Designing a nanobody against a Chromobacterium phage tail assembly chaperone-like domain-containing protein

Target: MPFYQDKSGAIHFLSDSDIDNGGEKYLPSNCTKITDAQAAAIQNPQPTSSQLAEKARLQRDNFLVATQWLVQRHRDQIEIGAATTLSADQFKELQTYRQALRDVPAQNGFPASITWPAVPACAQEVE

Starting nanobody, numbered sequentially along the chain: QVQLVETGGGLVQAGGSLRLSCVASGGTYVIISMGWFRQAPGKERDFVAGINSFSGSTYYQDSVKGRFTISRDNAKNTVYLQMNSLKPEDTAVYYCKARVVRRDSPSLREDVWGRGTLVTVSS

The two are predicted to dock like this:
């Protein structure tokens, strides 16, 4: 299924049926036939480093937001002298995870390559 | 307010398959997890399957392991439940549940429920 690019960079598509019926005569002058892969790359450009960084920071912030209630519950339970739902070791794992999230933008491959810290088991409750 | 809408319920013969969908919409929430519960007439609402939104880890009630598969499409805030090898005892109203936090008050976890979708498995 051929695609064409005109001088302005705009993409035109002709089906096999369109071509069989002389549809090429309706294309702008000086169009270049391009492959399906070339058309896809033009229509879906690679994100910039800035766009990747913004997406990664939003994703990191979502992880921090999603786990804040666990931190607050633990601190509230300690403050009133109640038994804590998380053990001290679990709370340490949680805070270590959250610090690794804060450190994501400092990774050597950021933003093109990101190693996301593993979600601790205590943050994975689904019931 | 986050709203959950279930689709995909219906009548099916034993041994058959159905796919449930749950779409979350509305509000400025972060979704921690999504899952499915079911309630047969006269019974309590029971956990069926769940998925953590960040790790992708899945969890299943023992009676559905190997038959049901939960999956998600985070771009669409949608969770799916593929139900295979259905049995009459799977007959229930299936409810979608989401655990969320508000972005402006992330110290509070909230649970949100859908209206449910009926699944009937005939002998």
């Amino acid at each position: 299924m051929p695609f064409y690019q005109d001088k302005s960079g705009a993409i035109h598509f002709l089906s096999d049926s369109d071509i069989d019926n002389g549809g090429e005569k309706y294309l702008p002058s000086n169009c270049t036939k391009i492959t399906d892969a070339q058309a896809a790359a033009i229509q879906n450009p690679q994100p910039t480093s800035s766009q990747l960084a913004e997406k990664a920071r939003l994703q990191r912030d979502n992880f921090l937001v999603a786990t804040q209630w666990l931190v607050q519950r633990h601190r509230d339970q300690i403050e009133i002298g109640a038994a804590t739902t998380l053990s001290a070791d679990q709370f340490k794992e949680l805070q270590t995870y959250r610090q690794a999230l804060r450190d994501v933008p400092a990774q050597n491959g950021f933003p093109a390559s990101i190693t996301w810290p593993a979600v601790p088991a205590c943050a994975q409750e689904v019931e | 307010q986050v709203q959950l809408v279930e689709t995909g319920g219906g009548l099916v013969q034993a041994g058959g398959s159905l796919r449930l969908s749950c779409v979350a919409s509305g509000g400025t929430y972060v979704i921690i997890s999504m899952g499915w519960f079911r309630q047969a007439p006269g019974k309590e609402r029971d956990f069926v399957a769940g998925i953590n939104s960040f790790s992708g880890s899945t969890y299943y009630q023992d009676s559905v392991k190997g038959r049901f598969t939960i999956s998600r499409d985070n771009a669409k805030n949608t969770v799916y439940l593929q139900m295979n090898s259905l049995k009459p005892e799977d007959t229930a109203v299936y409810y979608c549940k989401a655990r969320v936090v508000r972005r402006d008050s992330p110290s509070l976890r909230e649970d949100v429920w859908g209206r449910g979708t009926l699944v009937t498995v005939s002998s």

All structures and effects on binding described here came from calculation rather than experiment.

1. The first mutant was F54L, in CDR2 of the nanobody, where the phenylalanine lay against the target's helical residues N62, F63 and A66. The change was predicted to boost binding, and this became the working design. The leucine kept F63 and A66, gave up N62 and reached V119 in a target loop, while nanobody I32 picked up target W69. The smaller, branched side chain probably fitted the hydrophobic patch between helix and loop better than the flat ring had.

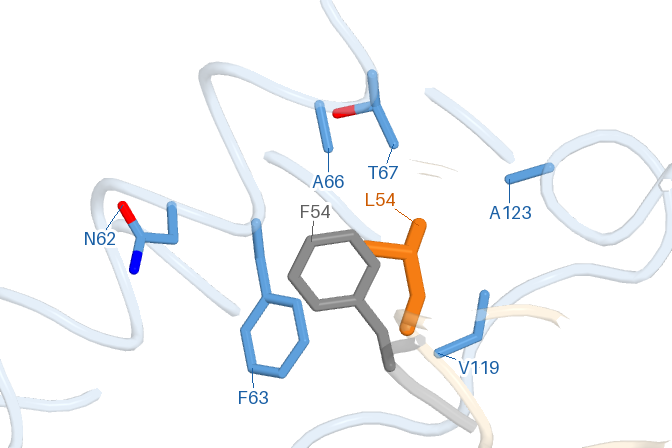
F54L beside target N62, F63, A66 and V119, with the old side chain gray, the new one orange and target residues blue. Here and below, any dashes link polar atoms that lie close in one sampled model; the text follows the consensus of the predictions, so the two can differ.

2. V30T/L54R/Y59R altered CDR1 and CDR2 together. V30 had rested on target V65 and A66, L54 had occupied the F63/A66/V119 patch, and Y59 had touched V126 and hydrogen-bonded to the Q124 backbone. The complex was predicted to be severely destabilized, and no reliable binding mode emerged. Putting polar or charged groups onto several nonpolar surfaces was plausibly costly, though no single change could be blamed.

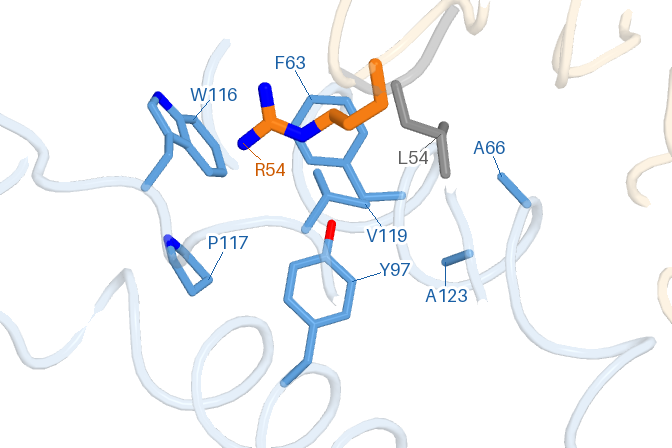
L54R among target F63, A66, Y97 and V119.

3. S57R replaced a CDR2 serine that hydrogen-bonded to target Q124. The calculation was essentially indifferent, and the working design stayed as it was. The arginine only grazed Q124, suggesting that the serine's bond was worth little or that its loss was offset in some way.

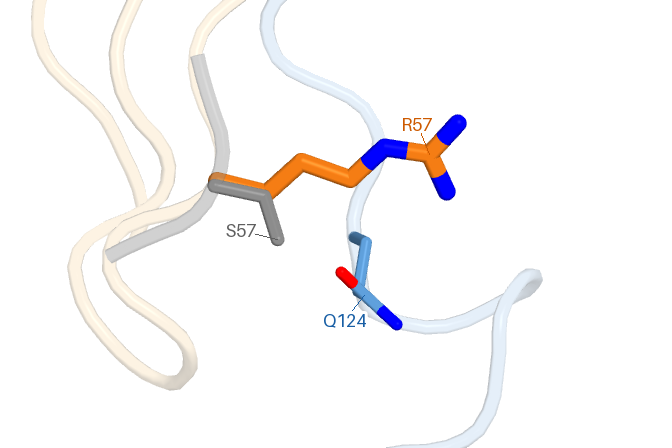
S57R next to target Q124.

4. In N52L/L54I/R99A, the CDR2 asparagine had lain against target Q124 and hydrogen-bonded to the A123 backbone, L54 had sat in its hydrophobic patch, and R99 of CDR3 had lightly touched E125, V126 and E127. The modelled interface deteriorated sharply. L52 still met Q124 but could not make the backbone bond, I54 lost A66, and A99 had no lasting contact with the target. Any of these losses might have mattered, as might removing a positive charge from beside the target's acidic tail.

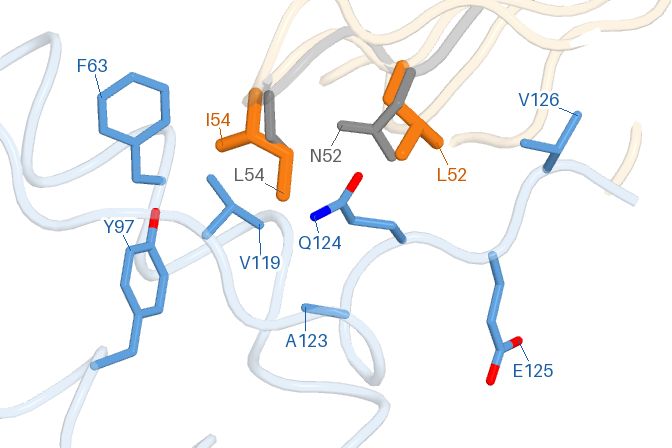
L54I and N52L with target F63, V119, A123 and Q124.

5. S55D changed a CDR2 serine that nestled against target V119 and Q124 and hydrogen-bonded to the latter. Predicted binding was greatly diminished. The aspartate kept the V119 contact and the hydrogen bond, but its neighbors suffered: N52 lost its bond to the target's A123 backbone, S57 its bond to Q124, and L54 its contact with A66. A larger, charged group beside nonpolar V119 probably unsettled CDR2, and new salt bridges from R99 and R109 to target E125 did not compensate.

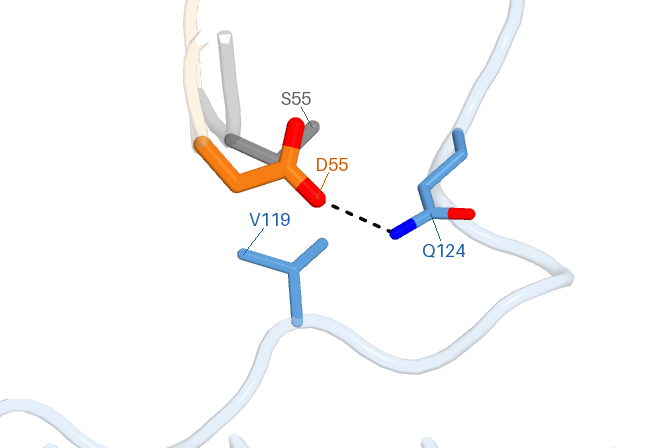
S55D beside target V119 and Q124.

6. L54G removed the side chain that contacted target F63, A66 and V119. It was strongly disfavored by the calculation, which could no longer place the nanobody with confidence. Glycine would leave the patch uncovered and make the loop more flexible. Since nothing else was altered, this was good evidence that position 54 served as a hydrophobic anchor.

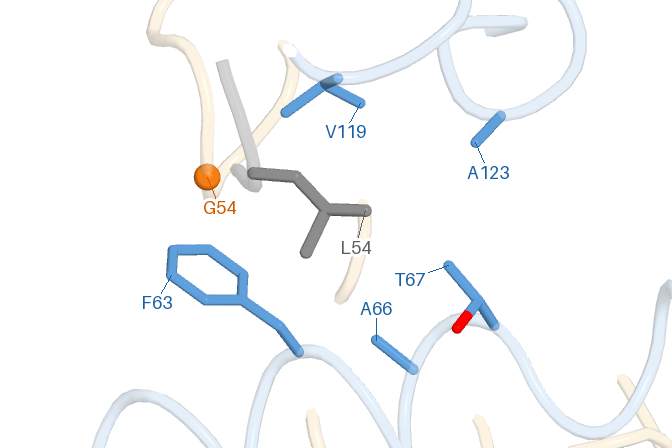
L54G laid onto the earlier design's pose, with target F63, A66 and V119.

7. S33I enlarged a CDR1 residue that sat against target V126. The change was predicted to destabilize the complex substantially. The isoleucine reached both E125 and V126, and R99 and R109 formed salt bridges to E125, but nanobody I32 came away from target A66 and W69, and framework F47 from V126. Isoleucine may have been too bulky here, shifting the way the target's tail and helix met the nanobody.

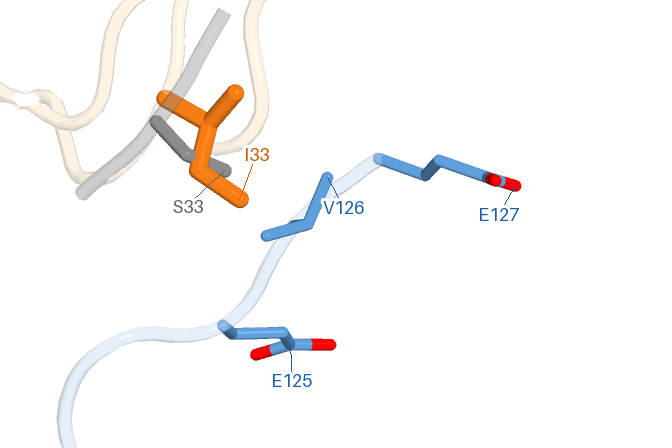
S33I against target E125, V126 and E127.

8. L54M/S55I/V101A involved the leucine in the F63/A66/V119 patch, the serine bonded to target Q124, and a CDR3 valine lying on target V65 and W69. The calculation disfavored it heavily and found no dependable arrangement of the two chains. Isoleucine could not supply the serine's hydrogen bond, alanine offered less nonpolar surface, and methionine was more flexible than leucine, but their separate effects could not be resolved.

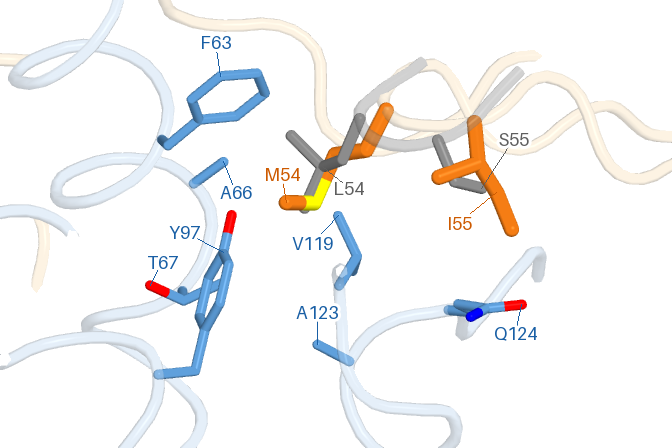
L54M and S55I near target F63, A66, V119 and Q124.

9. Y59D replaced the CDR2 tyrosine that touched target V126 and hydrogen-bonded to the Q124 backbone. The modelled interface improved, and the mutant became the working design. The aspartate kept V126 without the hydrogen bond, while N52 gained a bond to the target's E125 backbone and F47 lost V126. Removing the ring may have let the tail settle differently against CDR2. Charge offered no obvious explanation, since that tail was itself acidic.

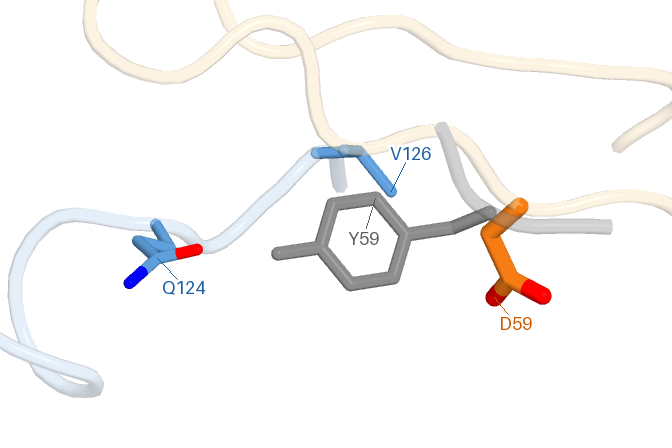
Y59D with target Q124 and V126.

10. R103H shortened a CDR3 residue that hydrogen-bonded to target N62. It was predicted to diminish binding and was not kept. The histidine merely brushed N62 and V65, probably lacking the reach to make the arginine's bond to the helix.

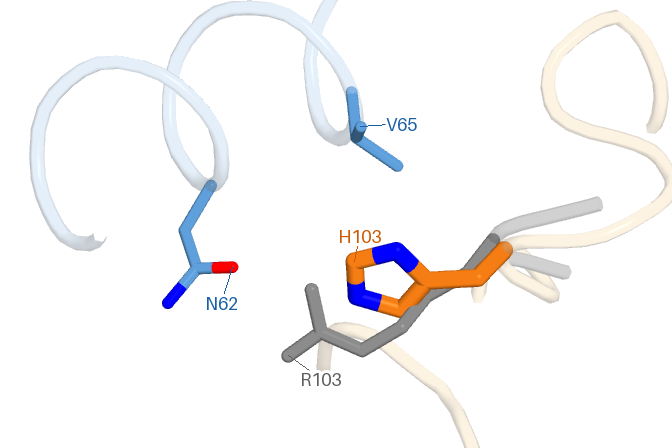
R103H near target N62 and V65.

11. S57R was tried again, now alongside D59, with the serine still hydrogen-bonded to target Q124. This time it was predicted to stabilize the complex, and it joined the working design. The arginine made only light contact with Q124 and V126, which hardly explained the gain. It may have used space vacated by the tyrosine, or balanced the negative charge of D59 and the target's tail. Either way, the value of this change depended on its neighbor.

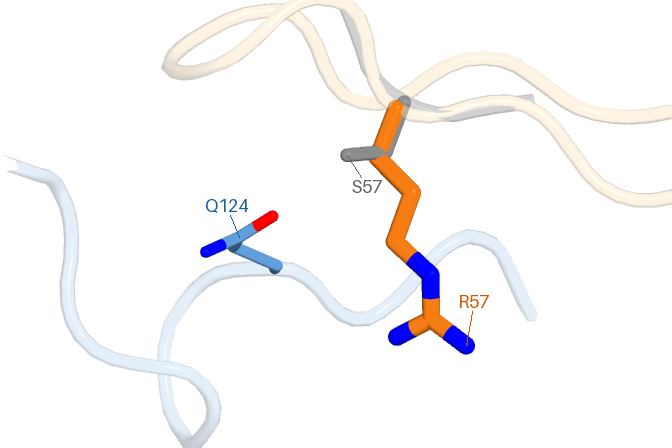
S57R, in the D59 background, next to target Q124.

12. S33T/S107D/L108E combined one CDR1 change with two in CDR3. S33 now only skimmed target E125 and V126, S107 lay against Q72, and L108 was at the fringe of W69. The calculation favored the mutant, and all three changes entered the working design. T33 made firmer contact with E125 and V126, while D107 and E108 touched much the same surfaces as their predecessors. Nanobody I32 exchanged target W69 for E125, K97 traded its salt bridge with target E127 for a backbone hydrogen bond, and framework F37 lost E127. Threonine may have filled space that isoleucine had overfilled, although its contribution was not isolated.

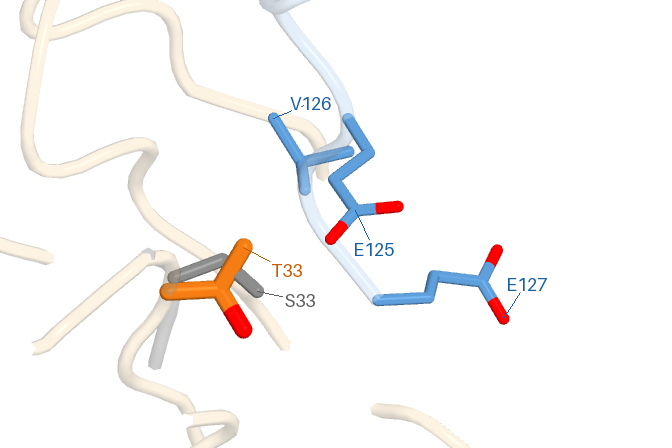
S33T against target E125, V126 and E127.

13. T58W put a large ring at a CDR2 position that had only marginal contact with target V126. Predicted binding was about unchanged, and the threonine stayed. The tryptophan came no more firmly onto V126, so its extra bulk probably pointed away from the interface.

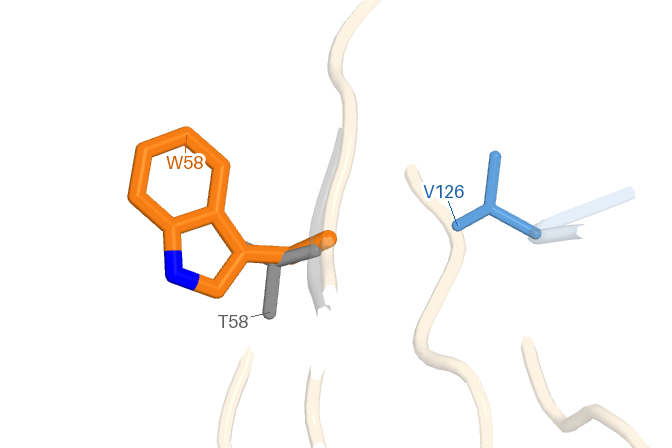
T58W near target V126.

14. R109S removed a CDR3 arginine that leaned on target W69 and formed a salt bridge with E125, while lying close to the like-charged R73. The modelled interface deteriorated, so R109 was retained. The serine still touched W69, as nanobody I32 and V101 now did too, but the salt bridge was gone and both I32 and T33 lost target E125. Holding that glutamate in place seemed to be worth more than relieving any repulsion from R73.

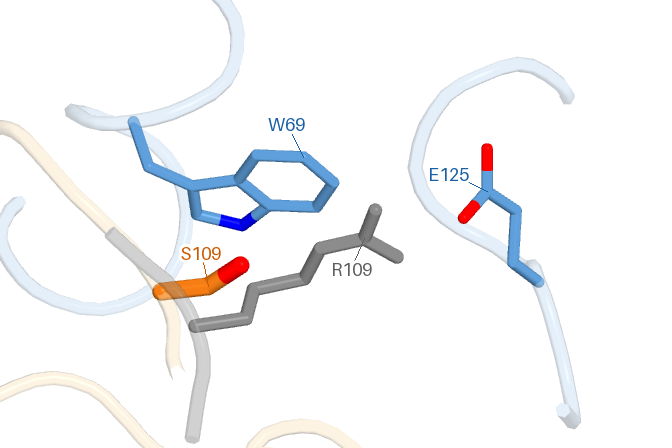
R109S with target W69 and E125.

15. D107N neutralized the CDR3 aspartate resting on target Q72. It made no appreciable difference to the prediction and was not adopted. The asparagine kept the Q72 contact, though K97 lost its bond to the target's E127 backbone. The negative charge at 107 therefore seemed unimportant to the gain in mutant 12.

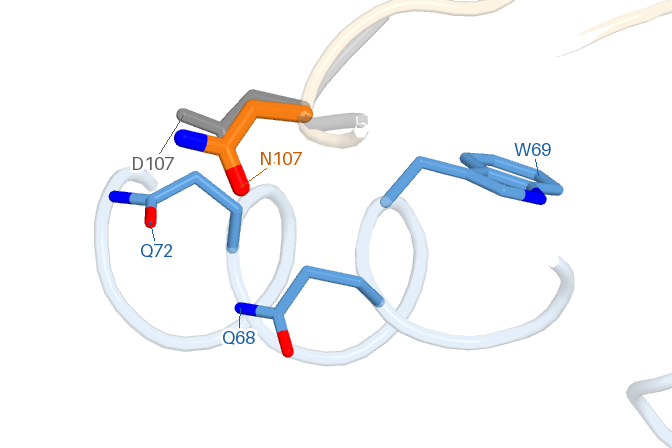
D107N beside target Q68, W69 and Q72.

16. G50R/S55D/D59S lay entirely in CDR2. G50 had scarcely met target V126, S55 had contacted V119 and bonded to Q124, and D59 had touched V126 near the like-charged E127. Binding was predicted to fall steeply. R50 formed a salt bridge with E127 and D55 kept its bond to Q124, but S59 made no persistent contact, F47 lost target E127, and N52 again lost the A123 backbone. S55D had been very damaging alone and may have accounted for much of this, leaving the other two changes hard to judge.

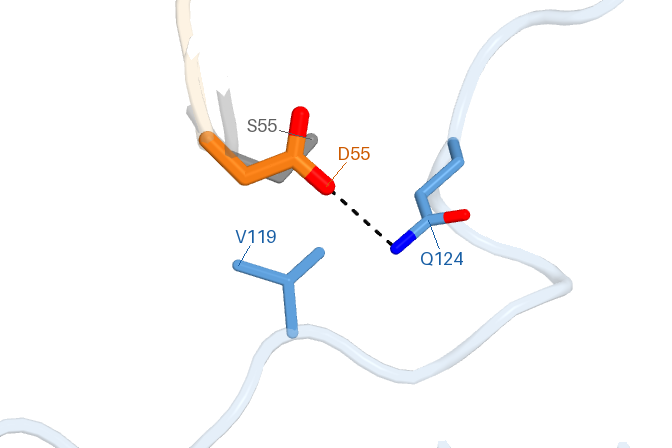
S55D, from the triple mutant, with target V119 and Q124.

The best design was mutant 12, carrying S33T/F54L/S57R/Y59D/S107D/L108E. It was predicted to bind far better than the starting nanobody, with a confidently modelled interface.

Final sequence: QVQLVETGGGLVQAGGSLRLSCVASGGTYVIITMGWFRQAPGKERDFVAGINSLSGRTDYQDSVKGRFTISRDNAKNTVYLQMNSLKPEDTAVYYCKARVVRRDSPDEREDVWGRGTLVTVSS

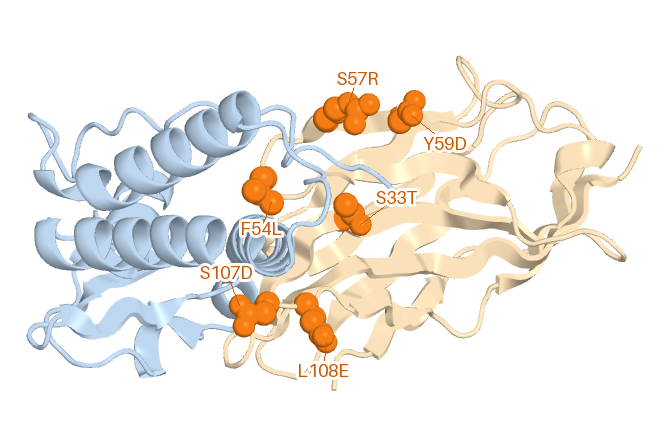
The whole final complex, with the target pale blue, the nanobody pale orange and side chains that differ from the start as orange spheres.

On the target's helical face, the predictions favored a hydrophobic anchor at nanobody position 54, with leucine the best residue tried against F63, A66 and the adjoining loop residue V119. Nanobody V30 and V101 covered target V65 and P106 made a backbone hydrogen bond with W69, although none was tested alone. Target N62 appeared to want a long hydrogen-bond donor such as R103.

Along the target's tail, from A123 to E127, the calculations favored small polar side chains at close range and basic ones reaching in from farther away. In the final model, nanobody N52 bonded to the tail's backbone, S55 bonded to Q124, and T33 lay against E125 and V126. R57, helpful only once D59 was present, met V126 and the Q124 backbone. R99 and R109 paired with target E125, and K97 held the E127 backbone.

The changes to avoid, by these predictions, were stripping the side chain from 54, putting aspartate at 55 or isoleucine at 33, and shortening the arginines at 103 and 109. Extra bulk at 58 and charge at 107 mattered little, and new salt bridges did not rescue mutants that disturbed the close fit of CDR1 and CDR2.